# Designing a minibinder for a bacterial MPN domain-containing protein

Target sequence: MVQMSSDISERMMAHAQKEDPNECCGLLAGKDGIASEIYEITNLPSDDPSMVDLKVPADRTLRYVMDPKEQITAFKLMRENGTELVAIYHSHTHSPAYPSETDIRLAFYPDVHYLIVSLEDKNKPHIRAFRIIERKITEDKIVLTDTSNK

Starting binder sequence: EDVEELIKKFLKKYEKVIKEAFEDFPEDEIKDFFKKFREKAEGTKDPESLDEIFYVLFQEMLKKYNKRFRKRR

A model of the two together, with the target as the first chain:
């Protein structure tokens, strides 16, 4: 399972809604498998003018590429705060909360959870958590640590 | 059309990004990154594969970077 406060869960969904129709992405960090920090990362647009010469399609509505400098900054902050990576998240703006083939192929961190925020129904965003180990997908439960007893 | 020229443009563009992002990482690790990227990229004809090759190698280097700093505790 992956544990987090309701604030972190709500911020992931808000981040996805803010970036819609583009995919959003980010990192969750914490201790002992409990996420306590969120790092919203810029999804590098393929429409960046510096990318235009590569003739690569620029479509942030279908994929995400985390800004490399922001990722390094996030890991430096984790070191300073004494936290570690707990989860990597991104959004699907037009598909279910389930890993795509690209997500599976690019899942480099078997020890962390991959969280997917789906906006397939714009009025009912939701998050599912997965581990991706050697291209095998296992769904895990998200547990909110600070919810009421109900 | 020339994959070699596409690889050169990609490398020139990302060299600055990688050097700035990993400025406090050993220079030989940075050189190794670009050597591996060129080797893998020369085996592809698909420009979208260059982004994926870069992403994979970047994540490998980032894991090394993160482990190096944790050992300094």
């Amino acid at each position: 399972m992956v544990q987090m406060s309701s604030d972190i869960s709500e911020r992931m969904m808000a981040h996805a809604q803010k970036e819609d129709p583009n995919e959003c992405c980010g990192l969750l960090a914490g201790k002992d498998g409990i996420a306590s920090e969120i790092y919203e990362i810029t999804n590098l647009p393929s429409d960046d003018p510096s990318m235009v010469d590569l003739k690569v399609p620029a479509d942030r509505t279908l994929r995400y590429v985390m800004d490399p400098k922001e990722q390094i900054t996030a890991f430096k902050l984790m070191r300073e705060n004494g936290t570690e990576l707990v989860a990597i998240y991104h959004s699907h703006t037009h598909s279910p909360a389930y890993p795509s083939e690209t997500d599976i192929r690019l899942a480099f961190y078997p020890d962390v959870h991959y969280l997917i925020v789906s906006l397939e129904d714009k009025n009912k965003p939701h998050i599912r958590a997965f581990r991706i180990i050697e291209r095998k997908i296992t769904e895990d439960k998200i547990v909110l640590t600070d919810t009421s007893n109900k | 059309e020339d994959v070699e020229e596409l690889i050169k443009k990609f490398l020139k563009k990302y060299e600055k990004v990688i050097k700035e992002a990993f400025e406090d990482f050993p220079e030989d690790e940075i050189k190794d990154f670009f050597k591996k990227f060129r080797e893998k990229a020369e085996g592809t004809k698909d420009p979208e594969s260059l982004d994926e090759i870069f992403y994979v190698l970047f994540q490998e280097m980032l894991k090394k970077y993160n482990k190096r700093f944790r050992k300094r505790r």

All structures and outcomes described here are computed predictions, not experimental measurements.

## The far end of binder helix 3

Binder Y14 rests against target M51, and binder K63 against target F108 and Y109. Is predicted binding up, down or flat with Y14L+K63F?

Flat, so the starting design remains the reference, the best design so far. The pose shifts, L14 has no steady partner, and F63 meets target Y109 and P110. Gains and losses may cancel.

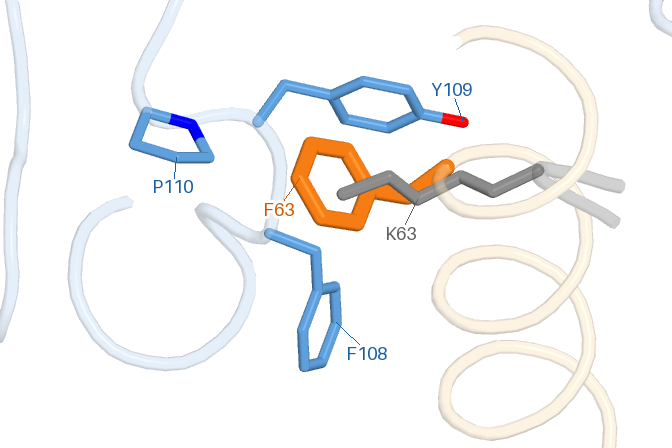
K63F beside target F108, Y109 and P110, with the old side chain gray, the new one orange and target residues blue. Throughout, dashed lines are the polar contacts of just the one model drawn; the text counts only contacts that most of the models share.

Binder F22 touches target I72, while binder R70 contacts target E84 and hydrogen-bonds to the T83 backbone. Does F22I+R70E weaken predicted binding?

Not weaker, just equivalent, and the reference stays. I22 still reaches target I72, while E70 makes no lasting contact, suggesting that the arginine contributes little here.

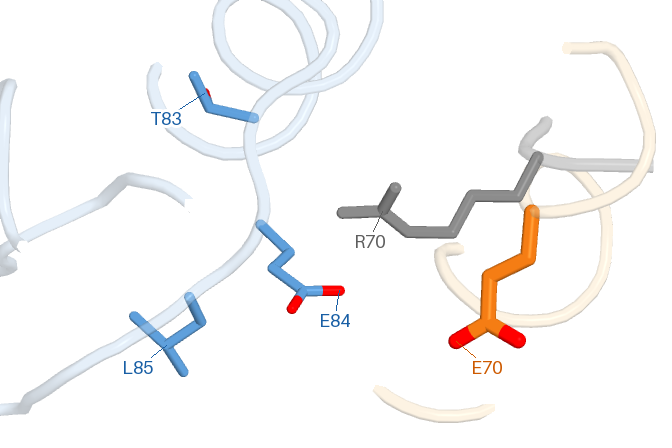
R70E near target T83, E84 and L85.

Binder K9 grazes target D53 and L54, and binder N66 lies against target F75. How does K9Q+N66F compare with the reference?

It is predicted to match it and is not kept. The pose shifts, Q9 skims target L54, and F66 hardly meets target F75. The added ring apparently finds no useful stacking.

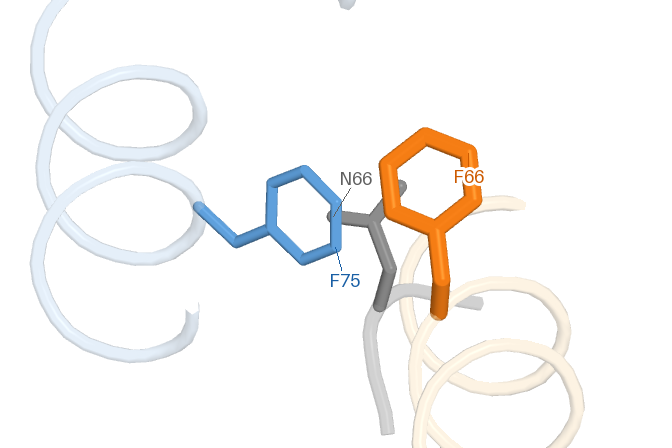
N66F beside target F75.

Binder R70 contacts target T83 and E84, and binder R73 brushes target G82. Would R70Y+R73E be expected to bind better or worse?

Neither, so the reference stands. Y70 keeps the contact with target E84, and E73 has no steady partner. The hydrogen bond to target T83 again seems dispensable.

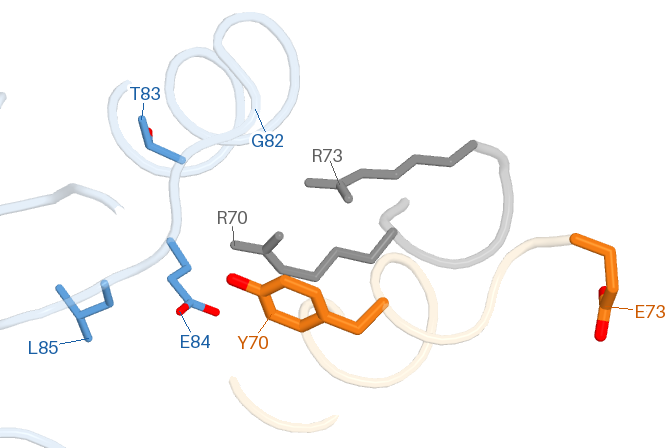
R70Y+R73E near target G82, T83, E84 and L85.

## The middle of helix 3 and neighboring helix 1

Binder A21 touches target I72, and binder Y55 touches target L106. Binder Q59 lies against target F108 and Y109, hydrogen-bonding to Q71 and Y109. Does A21G+Y55Q+Q59S send predicted binding up, down or neither?

Up, and this variant becomes the reference. The G21 backbone hydrogen-bonds to target K76, Q55 makes only glancing contacts, and S59 sits against target F108. Smaller side chains may let the helices settle better, though no single mutation can be credited.

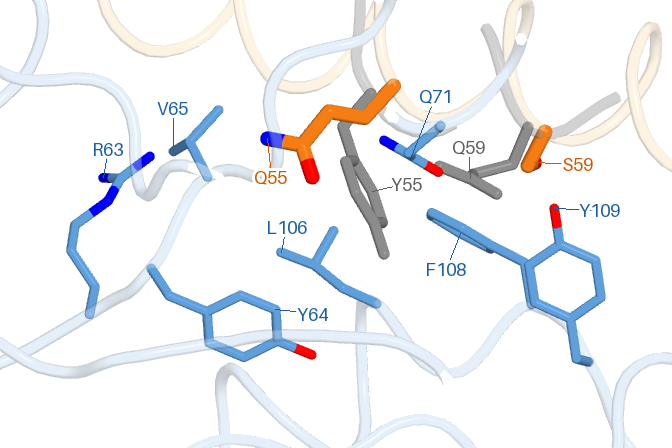
Y55Q+Q59S among target V65, Q71, L106, F108 and Y109.

Binder K9 now forms a salt bridge with target D53, while binder D51 has no steady partner. Is K9M+D51V predicted to be a weaker binder?

Stronger, in fact, and both mutations carry forward. M9 only brushes target D53, but V51 nestles against target V56 and V65. Putting a nonpolar group beside these valines plausibly outweighs the lost salt bridge.

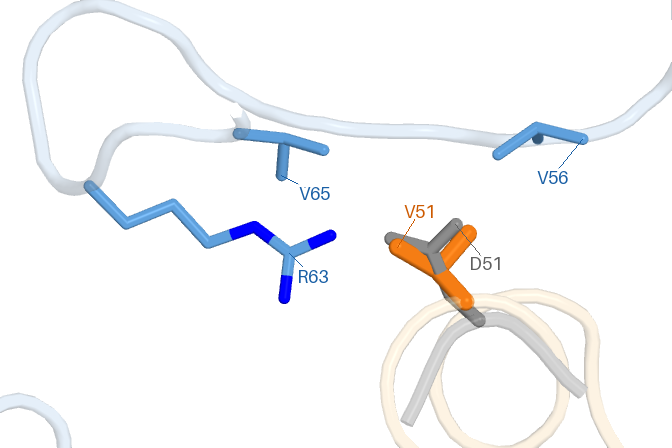
D51V beside target V56, R63 and V65.

Binder K13 leans on target L54, and binder V56 on target F108. How does K13A+V56L fare against the reference?

It is predicted to outperform the reference and replaces it. Both positions keep their partners, so the contacts do not explain the gain. Leucine and alanine favor helices, which may help.

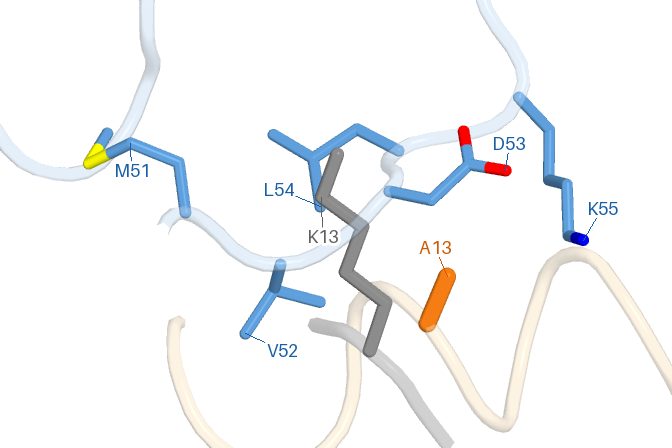
K13A near target M51, D53, L54 and K55.

Binder F10 skims target L54, while binder I-shaped helix contacts at V17 involve target P68 and K69. Would F10G+V17I bind better or worse in the prediction?

Better, giving a new reference. G10 lies lightly against target D53, and I17 adds target M51 and L54 to its partners. Isoleucine may fill this nonpolar patch more fully, while losing the ring may ease the approach of helix 1.

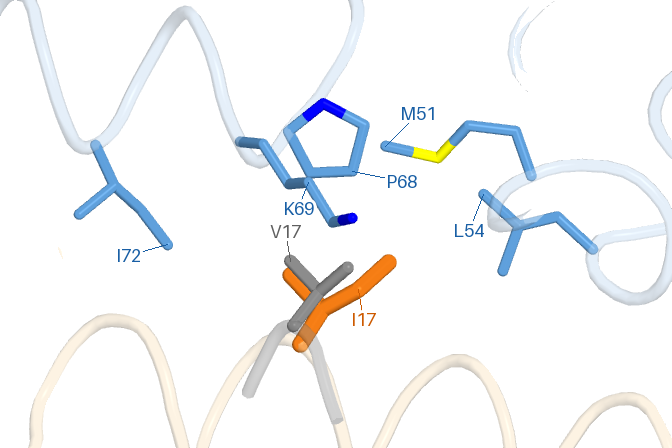
V17I among target M51, L54, P68, K69 and I72.

## Around target F108 and Y109

Binder Y14 touches target L54 and hydrogen-bonds to its backbone. Binder P47, S59 and N66 meet target K55, Y109 and F75, respectively. Is predicted binding up, down or flat with Y14L+P47E+S59Q+N66S?

Down, and the reference stays. All keep their partners, and Q59 adds target F108 and a backbone hydrogen bond to Y109. However, binder positions 14 and 63 lose their hydrogen bonds to the target backbone, which may cost more.

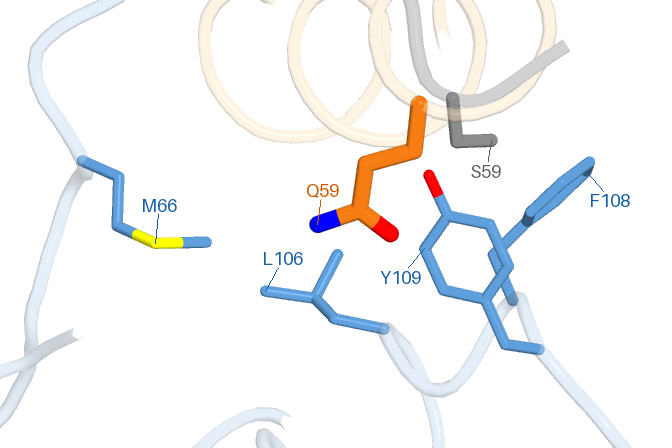
S59Q near target M66, L106, F108 and Y109.

Binder D2 has no steady target contact, and binder S59 touches target Y109. Does D2S+S59Q make a weaker binder in the prediction?

Yes, weaker, so it is dropped. S2 also lacks a partner, pointing to Q59 as the likelier cause. Glutamine gains contacts of its own, but binder L56 and K63 lose their hold on target F108, perhaps through crowding.

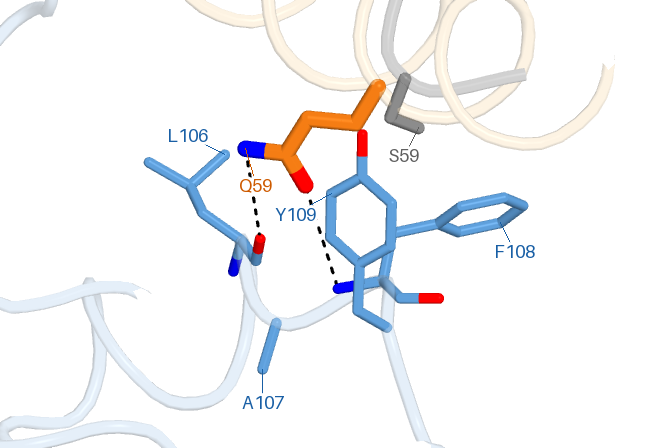
S59Q beside target L106, A107, F108 and Y109.

Binder V51 meets target V56 and V65, and binder F58 covers target P68, Q71 and I72. Binder K63 hydrogen-bonds to the target F108 backbone, and binder N66 touches target F75. How does V51L+F58T+K63E+N66T compare with the reference?

It is predicted to underperform and is set aside. L51 retains only target V65, T58 loses steady contact, and T66 merely grazes the surface. E63 gives up the hydrogen bond and brings negative charge near target D111. Any of these could contribute.

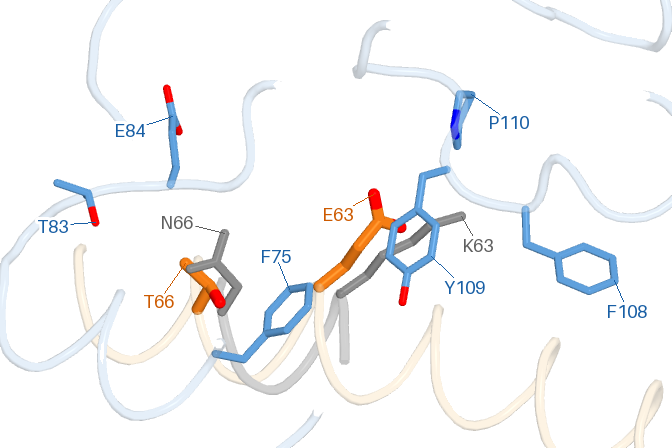
K63E+N66T near target F75, T83, F108 and Y109.

Binder S59 and K63 both touch target Y109, with K63 also bonding to the target F108 backbone. Would S59Q+K63Q be expected to bind better or worse?

Worse than the reference, which stays. Q59 again adds contacts, while Q63 touches target Y109 without lysine's hydrogen bond. Binder Y14 also loses its bond to target L54. The added contacts seem a poor exchange.

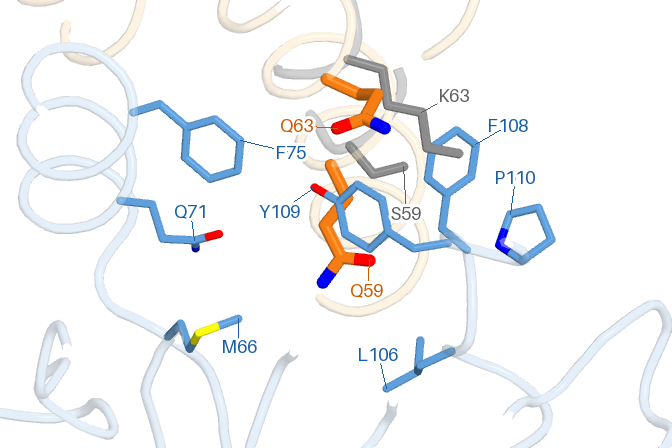
S59Q+K63Q among target Q71, F75, F108 and Y109.

## Along the target helix from P68 to R79

Binder D24 forms a salt bridge with target R79, and binder F37 has no steady target contact. Binder F54 and F58 both touch target P68, with F58 also reaching target Q71 and I72. Is predicted binding up, down or flat with D24E+F37Y+F54L+F58L?

Up, and the variant becomes the reference. E24 pairs with target K76, Y37 stays out of contact, binder L54 scarcely reaches the target, and L58 keeps the ring's partners. Binder G10 gains a backbone-to-backbone hydrogen bond with target D53. The smaller leucines may allow a closer fit, though their effect is not isolated.

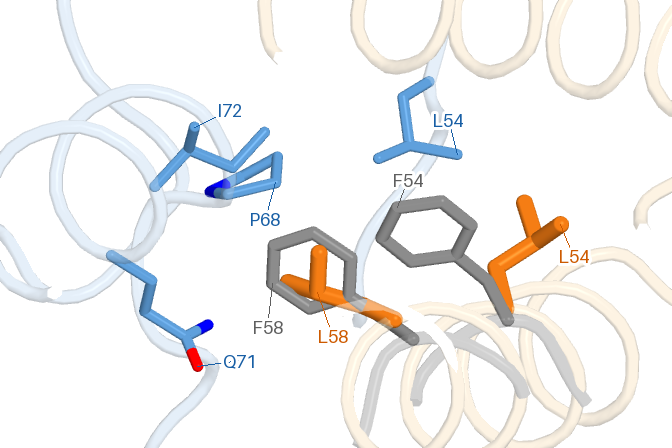
Binder F54L+F58L beside target L54, P68, Q71 and I72.

Binder F22 rests on target I72, and binder S59 on target F108 and Y109. Is F22L+S59Q predicted to weaken binding?

Yes, and it is not kept. L22 still meets target I72, and Q59 adds its backbone hydrogen bond to target Y109. Binder G10 and K63 lose their bonds to the target backbone, again suggesting that glutamine unsettles the fit.

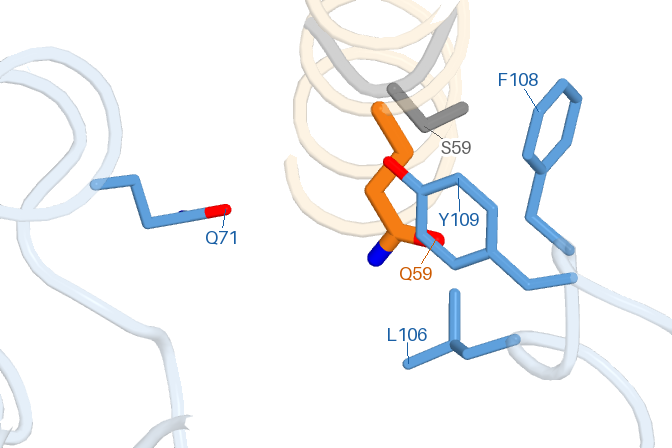
S59Q near target Q71, L106, F108 and Y109.

Binder F22 and L62 touch target I72, binder L62 and N66 touch target F75, and binder E48 touches target P57. How does F22L+E48K+L62V+N66D measure up to the reference?

It is predicted to fall short, leaving the reference unchanged. L22 keeps its partner, but V62 loses target I72, D66 loses target F75, and K48 sits near positively charged target R105. Thinner packing and repulsion are both plausible causes.

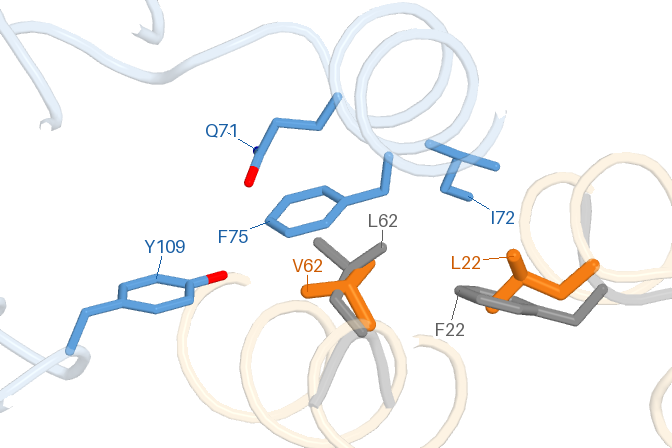
F22L+L62V beside target Q71, I72, F75 and Y109.

## Around target V65, R105 and L106

Binder E52 forms a salt bridge with target R105 and touches L106, while binder K63 bonds to the target F108 backbone. Would E52Y+K63A bind better or worse in the prediction?

Far worse, so the reference holds. Y52 still touches target L106, and A63 target Y109, but the salt bridge and hydrogen bond are gone. Nonpolar contact apparently cannot replace them, though their separate costs are unknown.

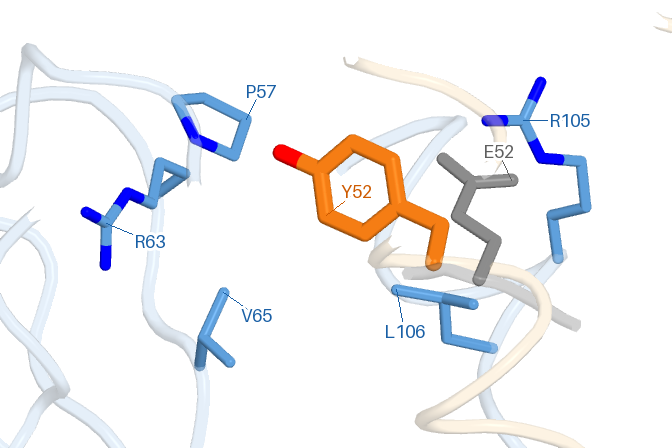
E52Y among target P57, R63, V65, R105 and L106.

Binder Y14 lies against target L54 and P68, and binder S59 against target F108 and Y109. Is predicted binding up, down or flat with Y14L+S59Q?

Sharply down, and the variant is dropped. L14 keeps only target P68. Q59 bonds to target Y109, while binder L56 and K63 again let go of target F108. Reduced packing on helix 1 may compound the disturbance on helix 3.

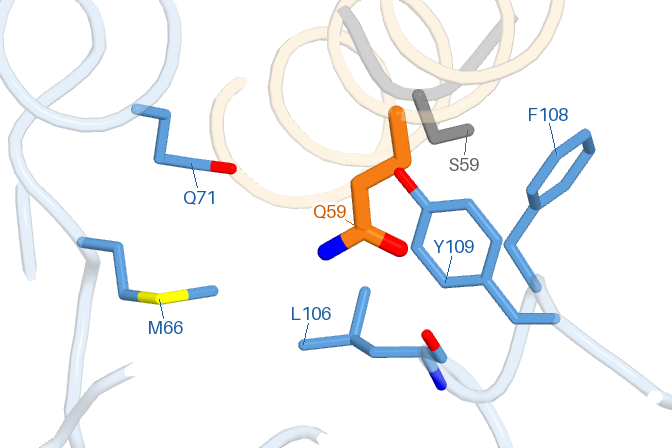
S59Q among target M66, Q71, L106, F108 and Y109.

Binder L6 touches target K55, and binder Y14 touches target L54 and P68. Binder Q55 skims the target around V65 and L106, and binder R70 forms a salt bridge with target E84. Does L6F+Y14W+Q55E+R70F weaken predicted binding?

Yes, and the reference stays. F6 and W14 keep their partners, E55 pairs with target R63 and touches V65, and F70 moves to target R79. Losing the E84 salt bridge and binder G10's hydrogen bond may outweigh these gains, but the contacts single out no cause.

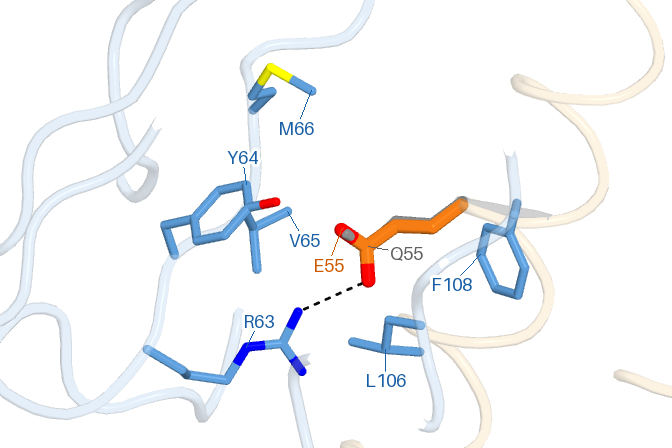
Q55E near target R63, Y64, V65, L106 and F108.

## What this target wants from a binder

The best design overall is the reference established by D24E+F37Y+F54L+F58L, which also carries A21G+Y55Q+Q59S, K9M+D51V, K13A+V56L and F10G+V17I. It is predicted to bind far better than the starting design, with a confidently modelled interface.

Final binder sequence: EDVEELIKMGLKAYEKIIKEGFEEFPEDEIKDFFKKYREKAEGTKDPESLVEILQLLLSEMLKKYNKRFRKRR

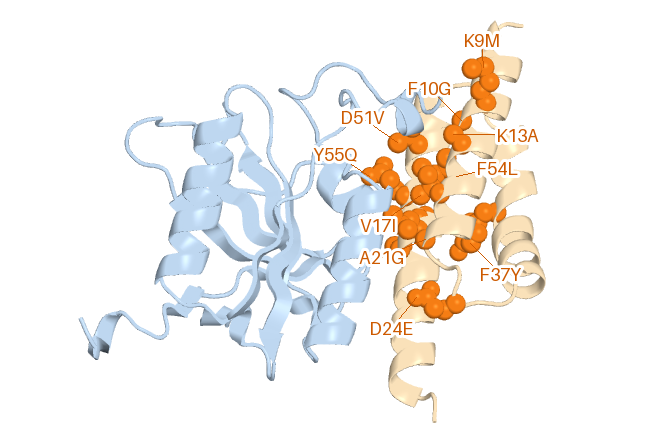
The whole final complex, with the target pale blue, the binder pale orange and side chains that differ from the start as orange spheres.

The predictions favor a nonpolar core of mostly medium-sized side chains. Binder I17, L58 and L62 cover the target helix from P68 to F75, binder V51 meets target V56 and V65, and binder L56 meets target F108. The ring of binder Y14 spans target L54 and P68.

They also favor small residues at binder positions 10, 13, 21 and 59, and complementary polar groups around the core: binder E52 opposite target R105, binder E24 opposite target K76, and binder K63 at the target F108 backbone. Because mutations come in groups, each preference is an inference.

The clearest thing to avoid is glutamine at binder position 59, since every variant restoring it has weaker predicted binding despite its added contacts. The predictions also disfavor variants that shrink binder positions 58 and 62 to threonine or valine, remove E52 and K63 together, or place like charges beside target R105 or D111.